The target was a site-specific DNA recombinase from Thermoactinomycetaceae.

Target sequence: MAVFGYARVSTDHQDIKLQIDELNKYGVDIIYQEIVSGKNLDDRHELQKLIHITQSGDKIVFTKLDRFARSTIDALTVAQELKKKGVSMVILNFAGAQIDVSTPTGKLFLTQLASFAEFERELMLERQKAGIAQAKADGKYKGRVKKYHEHHKGMNYAVELANERDQNKMTIDAICEITQVSRAALYRELKKQRKHPK

Starting binder: DDDEEEEEEEEELEILIEYLLQQLKMMLQLFKLLFRVLDEEEDDDGEIIEKLQRFFMKKYREIKSIIDEIRREREEEEEEE

Predicted complex (target, then binder):
């Protein structure tokens, strides 16, 4: 059994050094490194080499999800390839926890990852269809169709999440990110509801 | 004996709740990854972003419902015992 580490950065030598330090603290036997430039994130030769050479019983350690995956589909693909080979996958920091796919928490991660990857596939297909329809229409006019902003439901979601913070442990910043409402607007709405509870 | 059994059951339920809360944290990080992939600038009409928000809220409510049910059953078991 061998324990491999994978480190990847776009340009910053200080960032790759931090990844190497984290991998060494975990106790990996050898580290494969990639430094990629520009926007070509598909060019992960060292990761592919690493996946190719690992065998059943081996382990690959990543510091974070975005070091080996740029999407939930991409992450699922890597995880499934390693699972097929009997290679364990470890992510040192995901959502405040270390993920080891051989544990119950790791299996939960894979289940959630599969669900999100399936949704990502659906969204990609919808964007592809929208792009094709837009290209067919461009022969007659330019500019986009007038946007209709339908984010007013975001405040209702934000209030729901915020009222349940004692149990869900989400931060206000996270709630605002998901619902696309401003912190100021959310605080005003929460204060309003506190004075006129229903 | 009965005190130790009740204490162990409470610990198991708290571990299960913490497990579900970890699931929510994982979902939040996966949502952020998806949001980045979708390129906010290209979704100016908001339809795709709203679908992503609905997907998250559906999964959130499923987990929240399980947590609430665990807490309700825990309270009912304490009353019956």
């Amino acid at each position: 059994m061998a324990v491999f580490g994978y480190a990847r950065v776009s340009t910053d030598h200080q960032d790759i050094k931090l990844q190497i330090d984290e991998l060494n603290k975990y106790g990996v036997d050898i580290i494969y490194q990639e430094i990629v430039s520009g926007k070509n994130l598909d060019d992960r030769h060292e990761l592919q080499k690493l996946i190719h050479i690992t065998q059943s019983g081996d382990k690959i350690v990543f510091t974070k999800l975005d070091r080996f995956a740029r999407s939930t589909i991409d992450a699922l693909t890597v995880a499934q390839e390693l699972k097929k080979k009997g290679v364990s996958m470890v992510i040192l920091n995901f959502a405040g926890a270390q993920i080891d796919v051989s544990t119950p928490t790791g299996k939960l991660f894979l289940t959630q990852l599969a669900s999100f990857a399936e949704f990502e596939r659906e969204l990609m297909l919808e964007r592809q269809k929208a792009g094709i329809a837009q290209a067919k229409a461009d022969g007659k006019y330019k500019g986009r169709v007038k946007k209709y902003h339908e984010h007013h439901k975001g405040m209702n979601y934000a209030v729901e999440l915020a009222n349940e913070r004692d149990q869900n442990k989400m931060t206000i910043d996270a709630i605002c990110e998901i619902t696309q409402v401003s912190r100021a607007a959310l605080y005003r709405e929460l204060k309003k509801q506190r004075k006129h509870p229903k | 004996d009965d005190d130790e059994e009740e204490e162990e059951e409470e610990e198991e339920l708290e571990i299960l709740i913490e497990y579900l809360l970890q699931q929510l944290k994982m979902m939040l990080q996966l949502f952020k990854l998806l949001f980045r992939v979708l390129d906010e600038e290209e979704d100016d009409d908001g339809e795709i972003i709203e679908k992503l928000q609905r997907f998250f809220m559906k999964k959130y409510r499923e987990i929240k419902s399980i947590i609430d049910e665990i807490r309700r059953e825990r309270e009912e078991e304490e009353e019956e015992e």

Every structure and outcome here reflects a computer prediction of the interface, and none was measured in a lab.

## Trial 1

The binder received p.Gln29Asn and p.Glu42Gly. Gln29, in helix 1, had rested against target Phe94 and Ala95, while loop residue Glu42 had grazed target Arg127 and Arg144. Predicted affinity fell sharply from the starting design. No reliable binding pose emerged, so shorter reach at 29 and a floppier loop were only possible explanations.

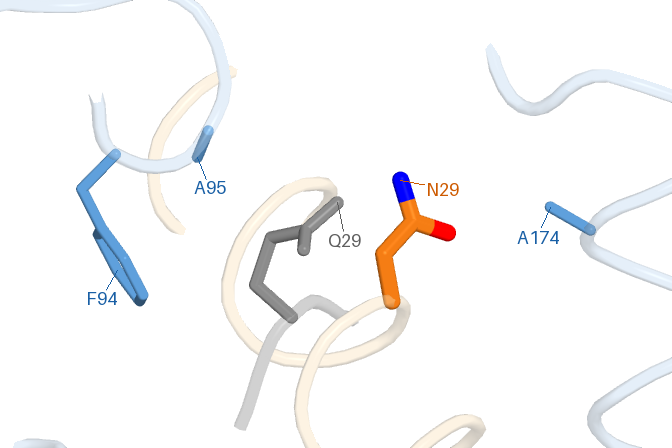
p.Gln29Asn overlaid on the earlier pose near target Phe94 and Ala95, with the old side chain gray, the new one orange and target residues blue. These views use one predicted model apiece and draw its polar contacts as dashes; the description keeps to bonds found in a majority of the models.

## Trial 2

Next came p.Phe35Asn in helix 1 and p.Lys51Ala in helix 2. Phe35 had leaned on target Gln180, and Lys51 had formed a salt bridge with target Glu126. Predicted affinity was essentially unchanged, and the start remained the running best. Asn35 only brushed Gln180 and Ala51 only brushed target Phe119, suggesting that the old contacts were dispensable, unless opposing effects cancelled.

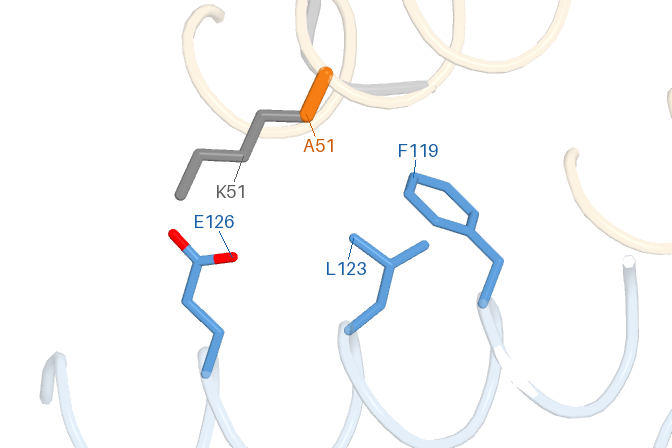
p.Lys51Ala with target Phe119, Leu123 and Glu126.

## Trial 3

Two helix 1 leucines became aromatic through p.Leu30Trp and p.Leu33Tyr. Leu30 had sat among target Phe94, Gln112, Leu113 and Phe116, and Leu33 against target Ser71 and Thr72. The variant came out far behind in the prediction. It could not be placed with confidence, perhaps because one or both rings were too bulky.

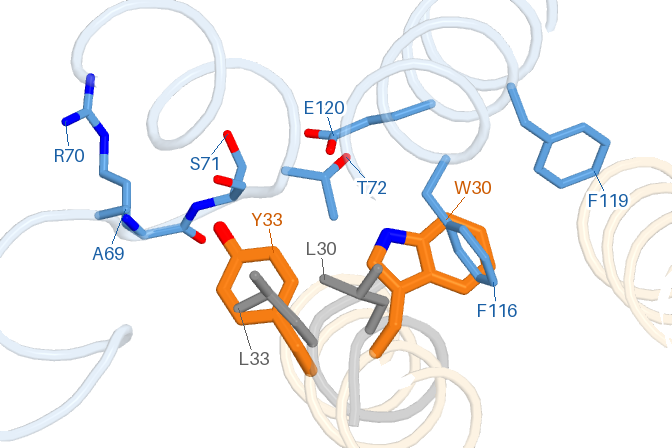
p.Leu30Trp and p.Leu33Tyr overlaid on the earlier pose near target Ser71, Thr72 and Phe116.

## Trial 4

This trial combined p.Gln22Ile in helix 1 with p.Glu50Arg in helix 2. Gln22 had hydrogen-bonded to the backbone of target Ala95, and Glu50 had just reached target Lys153. The pair was predicted to destabilize the complex greatly. No trustworthy pose remained. Arginine may have repelled Lys153, or β-branched isoleucine may have suited the helix poorly.

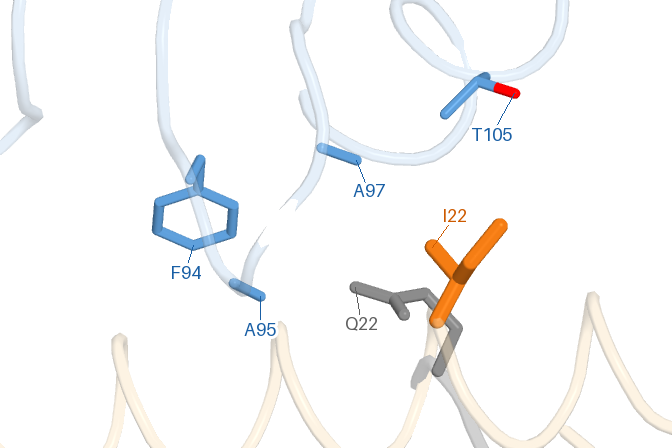
p.Gln22Ile with target Phe94, Ala95, Ala97 and Thr105.

## Trial 5

The mutations were p.Asp45Tyr, at a loop position without steady target contact, and p.Arg61Lys, at a helix 2 salt bridge to target Glu160. Predicted affinity decreased steeply. The pose was too uncertain for contacts to explain why, although lysine keeps arginine's charge without its hydrogen-bonding geometry.

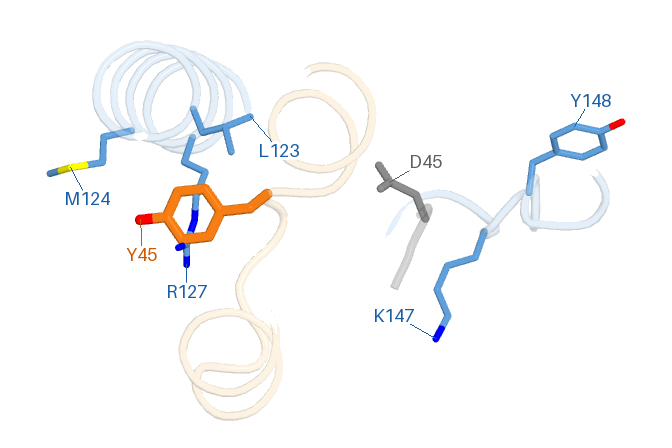
p.Asp45Tyr overlaid on the earlier pose near target Arg127, Lys147 and Tyr148.

## Trial 6

Here p.Ile49Gln accompanied p.Lys51Ala in helix 2. Ile49 had lacked a steady partner, whereas Lys51 had paired with target Glu126. The variant came out ahead in the prediction and became the running best, carrying both mutations forward. Gln49 now met target Gln180, Ala51 lightly touched target Phe119 and Leu123, and binder Glu50 lay near the like-charged target Glu150. The new polar contact may have helped, but neither mutation was tested alone.

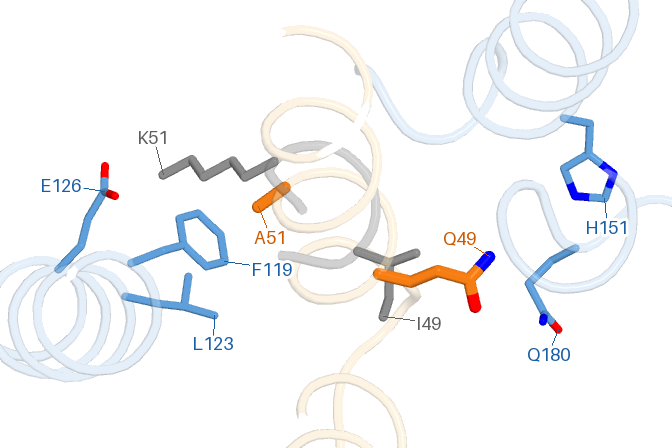
p.Lys51Ala and p.Ile49Gln with target Phe119, Leu123, Glu126 and Gln180.

## Trial 7

The running best received p.Leu33Phe and p.Phe56Pro. Leu33 had contacted target Leu65, Ser71 and Thr72, and Phe56 had lain against target Leu161 and Ile178. The result was far inferior by the score, with no dependable pose. Proline, which lacks a backbone amide hydrogen, plausibly disrupted helix 2, though crowding at 33 was also possible.

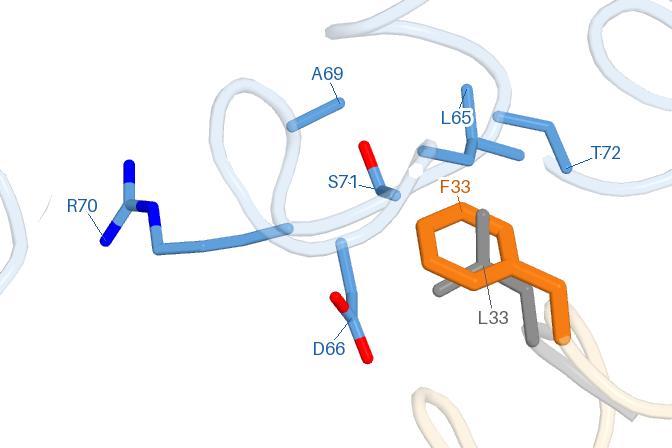
p.Leu33Phe with target Leu65, Ser71 and Thr72.

## Trial 8

Helix 2 took p.Ile48Arg and p.Tyr60His. Ile48 had touched target Leu123 and Arg127, while Tyr60 had rested on target Leu161 and hydrogen-bonded to Glu164 and Asn168. Predicted affinity fell a long way.

Arg48 kept the same neighbours, putting like charges together. His60 instead met target Met170 and the Asn168 backbone, while binder Leu21 and Leu24 lost contact with Asn168. Either repulsion or this loosened patch could have been responsible.

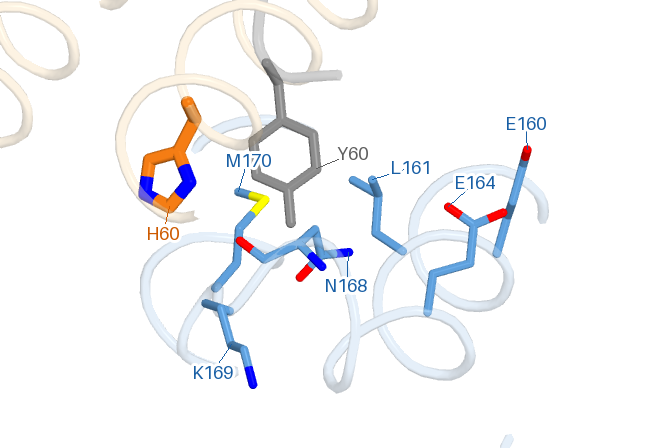
p.Tyr60His with target Leu161, Glu164, Asn168 and Met170.

## Trial 9

This trial introduced p.Gln29Tyr and p.Glu50Phe. Gln29 had adjoined target Phe94 and Ala95, and Glu50, though near target Glu150, had formed a salt bridge with target Lys153. The mutations were predicted to destabilize the complex severely. Without a reliable pose, crowding at 29 and loss of the bridge remained guesses.

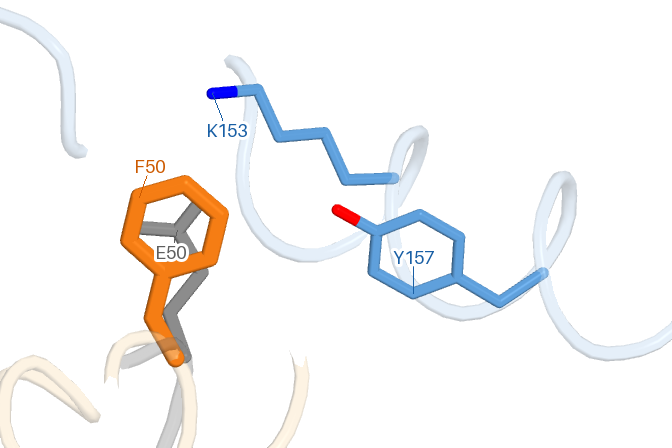
p.Glu50Phe overlaid on the earlier pose near target Lys153 and Tyr157.

## Trial 10

Next, p.Leu30Phe was paired with p.Tyr60His. Leu30 had occupied the target's Phe94, Leu113 and Phe116 pocket, and Tyr60 had hydrogen-bonded to target Glu164 and Asn168. The variant finished far behind in the prediction. Phe30 additionally reached target Leu65 and Phe109, while His60 kept the Asn168 bond but lost the one to Glu164. Both histidine variants lacked that bond, hinting that tyrosine's reach mattered.

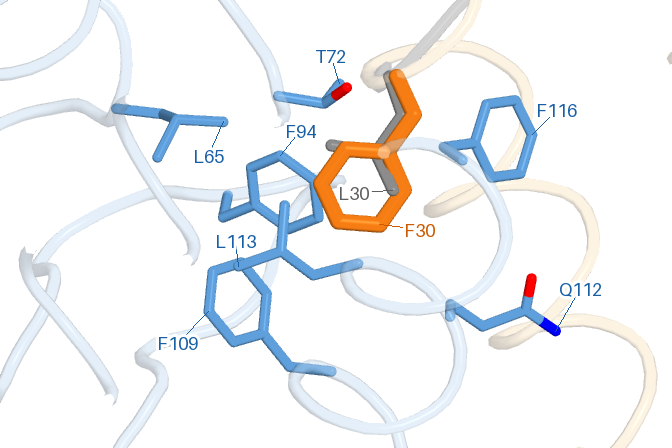
p.Leu30Phe with target Leu65, Phe94, Phe109 and Phe116.

## Trial 11

The mutations p.Gln53Phe and p.Met57Leu lay a turn apart in helix 2. Gln53 had hydrogen-bonded to the backbones of target Ile178 and Thr179, and Met57 had nestled among target Tyr157, Glu160 and Leu161. Predicted affinity decreased greatly, and the binder's placement was uncertain. Phenylalanine cannot make those side-chain bonds, and branched leucine may have fitted less well than flexible methionine.

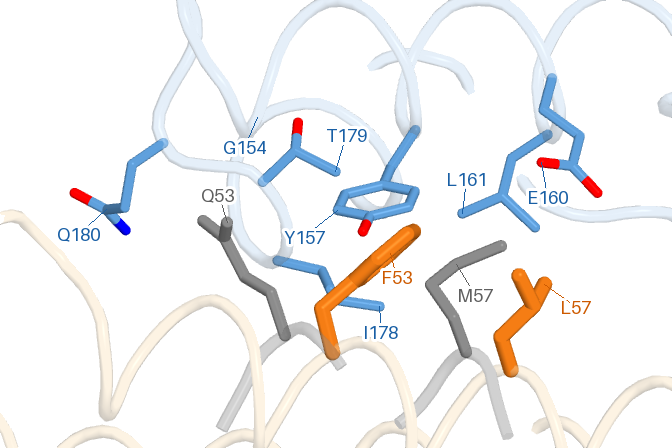
p.Gln53Phe and p.Met57Leu with target Tyr157, Leu161, Ile178 and Thr179.

## Trial 12

The binder received p.Leu24Gln and p.Asp45Glu. In the running best, Leu24 of helix 1 had touched target Asn168, and Asp45 had formed a salt bridge with target Lys147. The variant was inferior by the score. Gln24 scarcely reached Asn168, Glu45 had no steady partner, and binder Leu21 shifted from target Asn168 and Lys169 to Gln167. Losses at either site could have accounted for the decline.

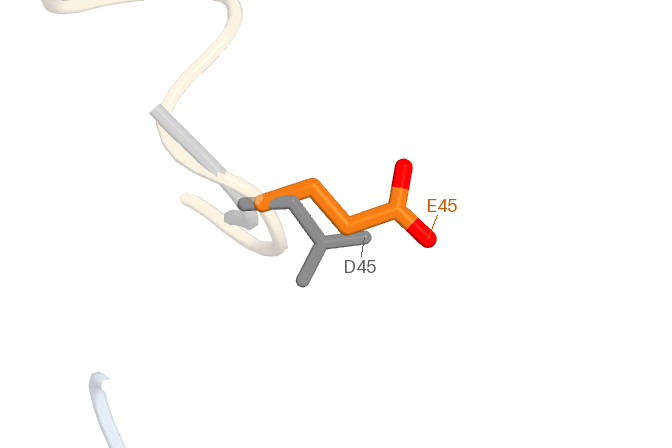
p.Asp45Glu with the old binder overlaid on the new pose and no target residue close enough to draw.

## Trial 13

Here p.Gln53Phe returned alongside p.Lys64Gln. Gln53 had bonded to the target backbone at Ile178 and Thr179, and Lys64, further along helix 2, had lain against target Glu164 and Gln167. Predicted affinity fell heavily. Phe53 contacted target Lys153, Gly154, Tyr157 and Thr179 without those hydrogen bonds, and Gln64 only skimmed target Gln167 and Asn168. Two large setbacks involving Phe53 suggested, without proving, that packing could not replace the bonds.

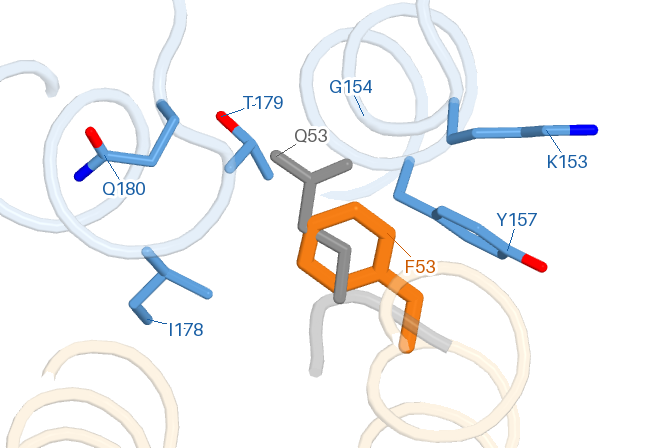
p.Gln53Phe with target Lys153, Tyr157, Ile178 and Thr179.

## Trial 14

This trial combined p.Gln22Leu and p.Ile48Ala. In the running best, Gln22 had only grazed target Ala95, Ala97 and Leu108, while Ile48 had rested on target Leu123 and Arg127. Predicted affinity rose, and both mutations joined the running best.

Leu22 settled against Leu108, and Ala48 retained Leu123. Binder Met26 replaced Met27 against target Gln112, and binder Gln49 lost its contact with target Gln180. Added hydrophobic packing was a plausible cause, as was alanine's strong helix preference, but the two were not separated.

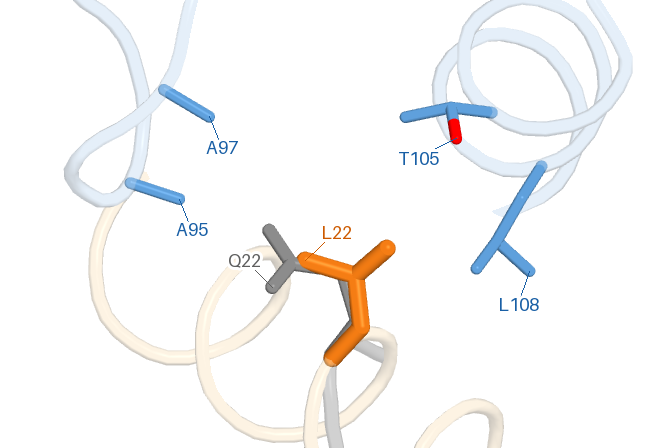
p.Gln22Leu with target Ala95, Ala97, Thr105 and Leu108.

## Trial 15

The mutations were p.Leu30Phe and p.Phe55His. Leu30 had sat in the pocket by target Phe94, and Phe55 of helix 2 had touched target Phe116 and Phe119. The variant came out behind in the prediction. Phe30 added target Leu65, Thr72 and Phe109, while the more polar His55 lost Phe116. Weaker aromatic packing may have hurt, or the extra contacts at 30 may have reflected crowding.

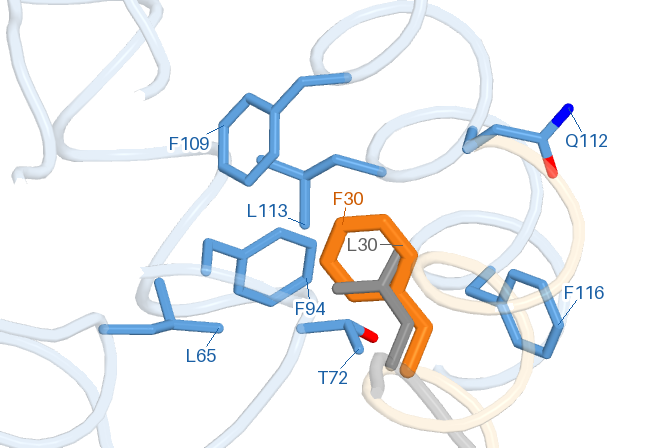
p.Leu30Phe with target Leu65, Thr72, Phe94 and Phe109.

## Trial 16

The running best received p.Tyr19Ile and p.Met57Arg. Tyr19, in helix 1, had leaned on target Leu108, and Met57 on target Tyr157, Glu160 and Leu161. The pair was predicted to destabilize the complex strongly. No credible pose was available to explain this, though burying a charge at 57 or losing the ring at 19 could have been costly.

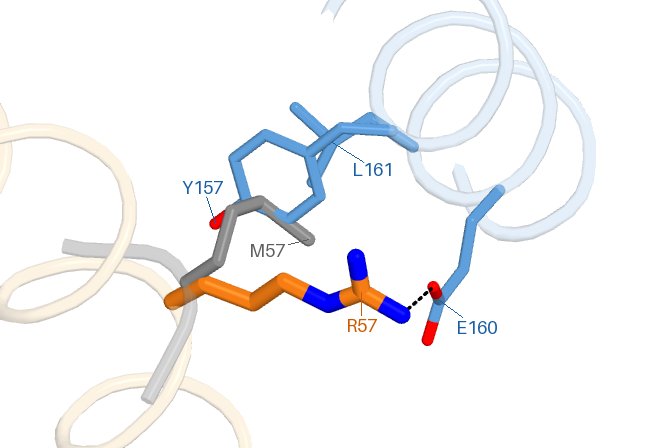
p.Met57Arg with target Tyr157, Glu160 and Leu161.

## What the predictions favored

The overall best came from trial 14. It carried p.Gln22Leu, p.Ile48Ala, p.Ile49Gln and p.Lys51Ala, had a confidently modelled interface, and was far superior to the start by the score.

Final binder: DDDEEEEEEEEELEILIEYLLLQLKMMLQLFKLLFRVLDEEEDDDGEAQEALQRFFMKKYREIKSIIDEIRREREEEEEEE

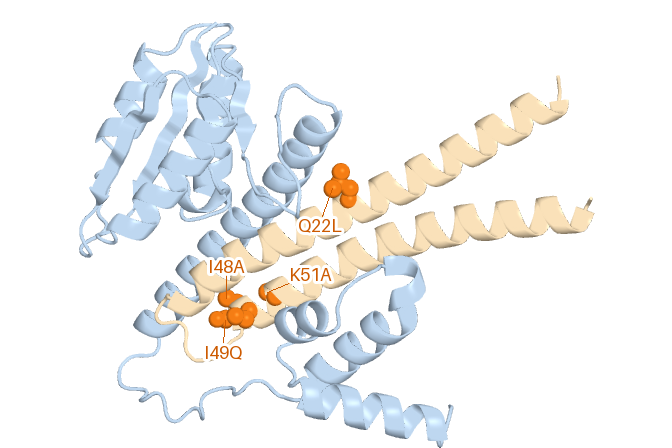
The final complex, with the target pale blue, the binder pale orange and side chains that differ from the start as orange spheres.

The predictions favored a hydrophobic binder face, with Leu22, Met26, Leu30, Leu33 and Phe55 covering target Leu65, Phe94, Leu108, Phe116 and Phe119. At a second patch, they favored nonpolar Phe56 and Met57 against target Ile178, Tyr157 and Leu161. Around these sat the binder's polar anchors: Gln53 bonding to the backbone of target Ile178, Tyr60 reaching target Glu164 and Asn168, and Glu50 and Arg61 pairing with target Lys153 and Glu160. Alanine sufficed at binder positions 48 and 51.

Because mutations came in pairs, the warnings were tentative. The predictions disfavored binders with aromatic rings at 30, 33 or 53, histidine at 55 or 60, arginine at 48, 50 or 57, or proline inside helix 2.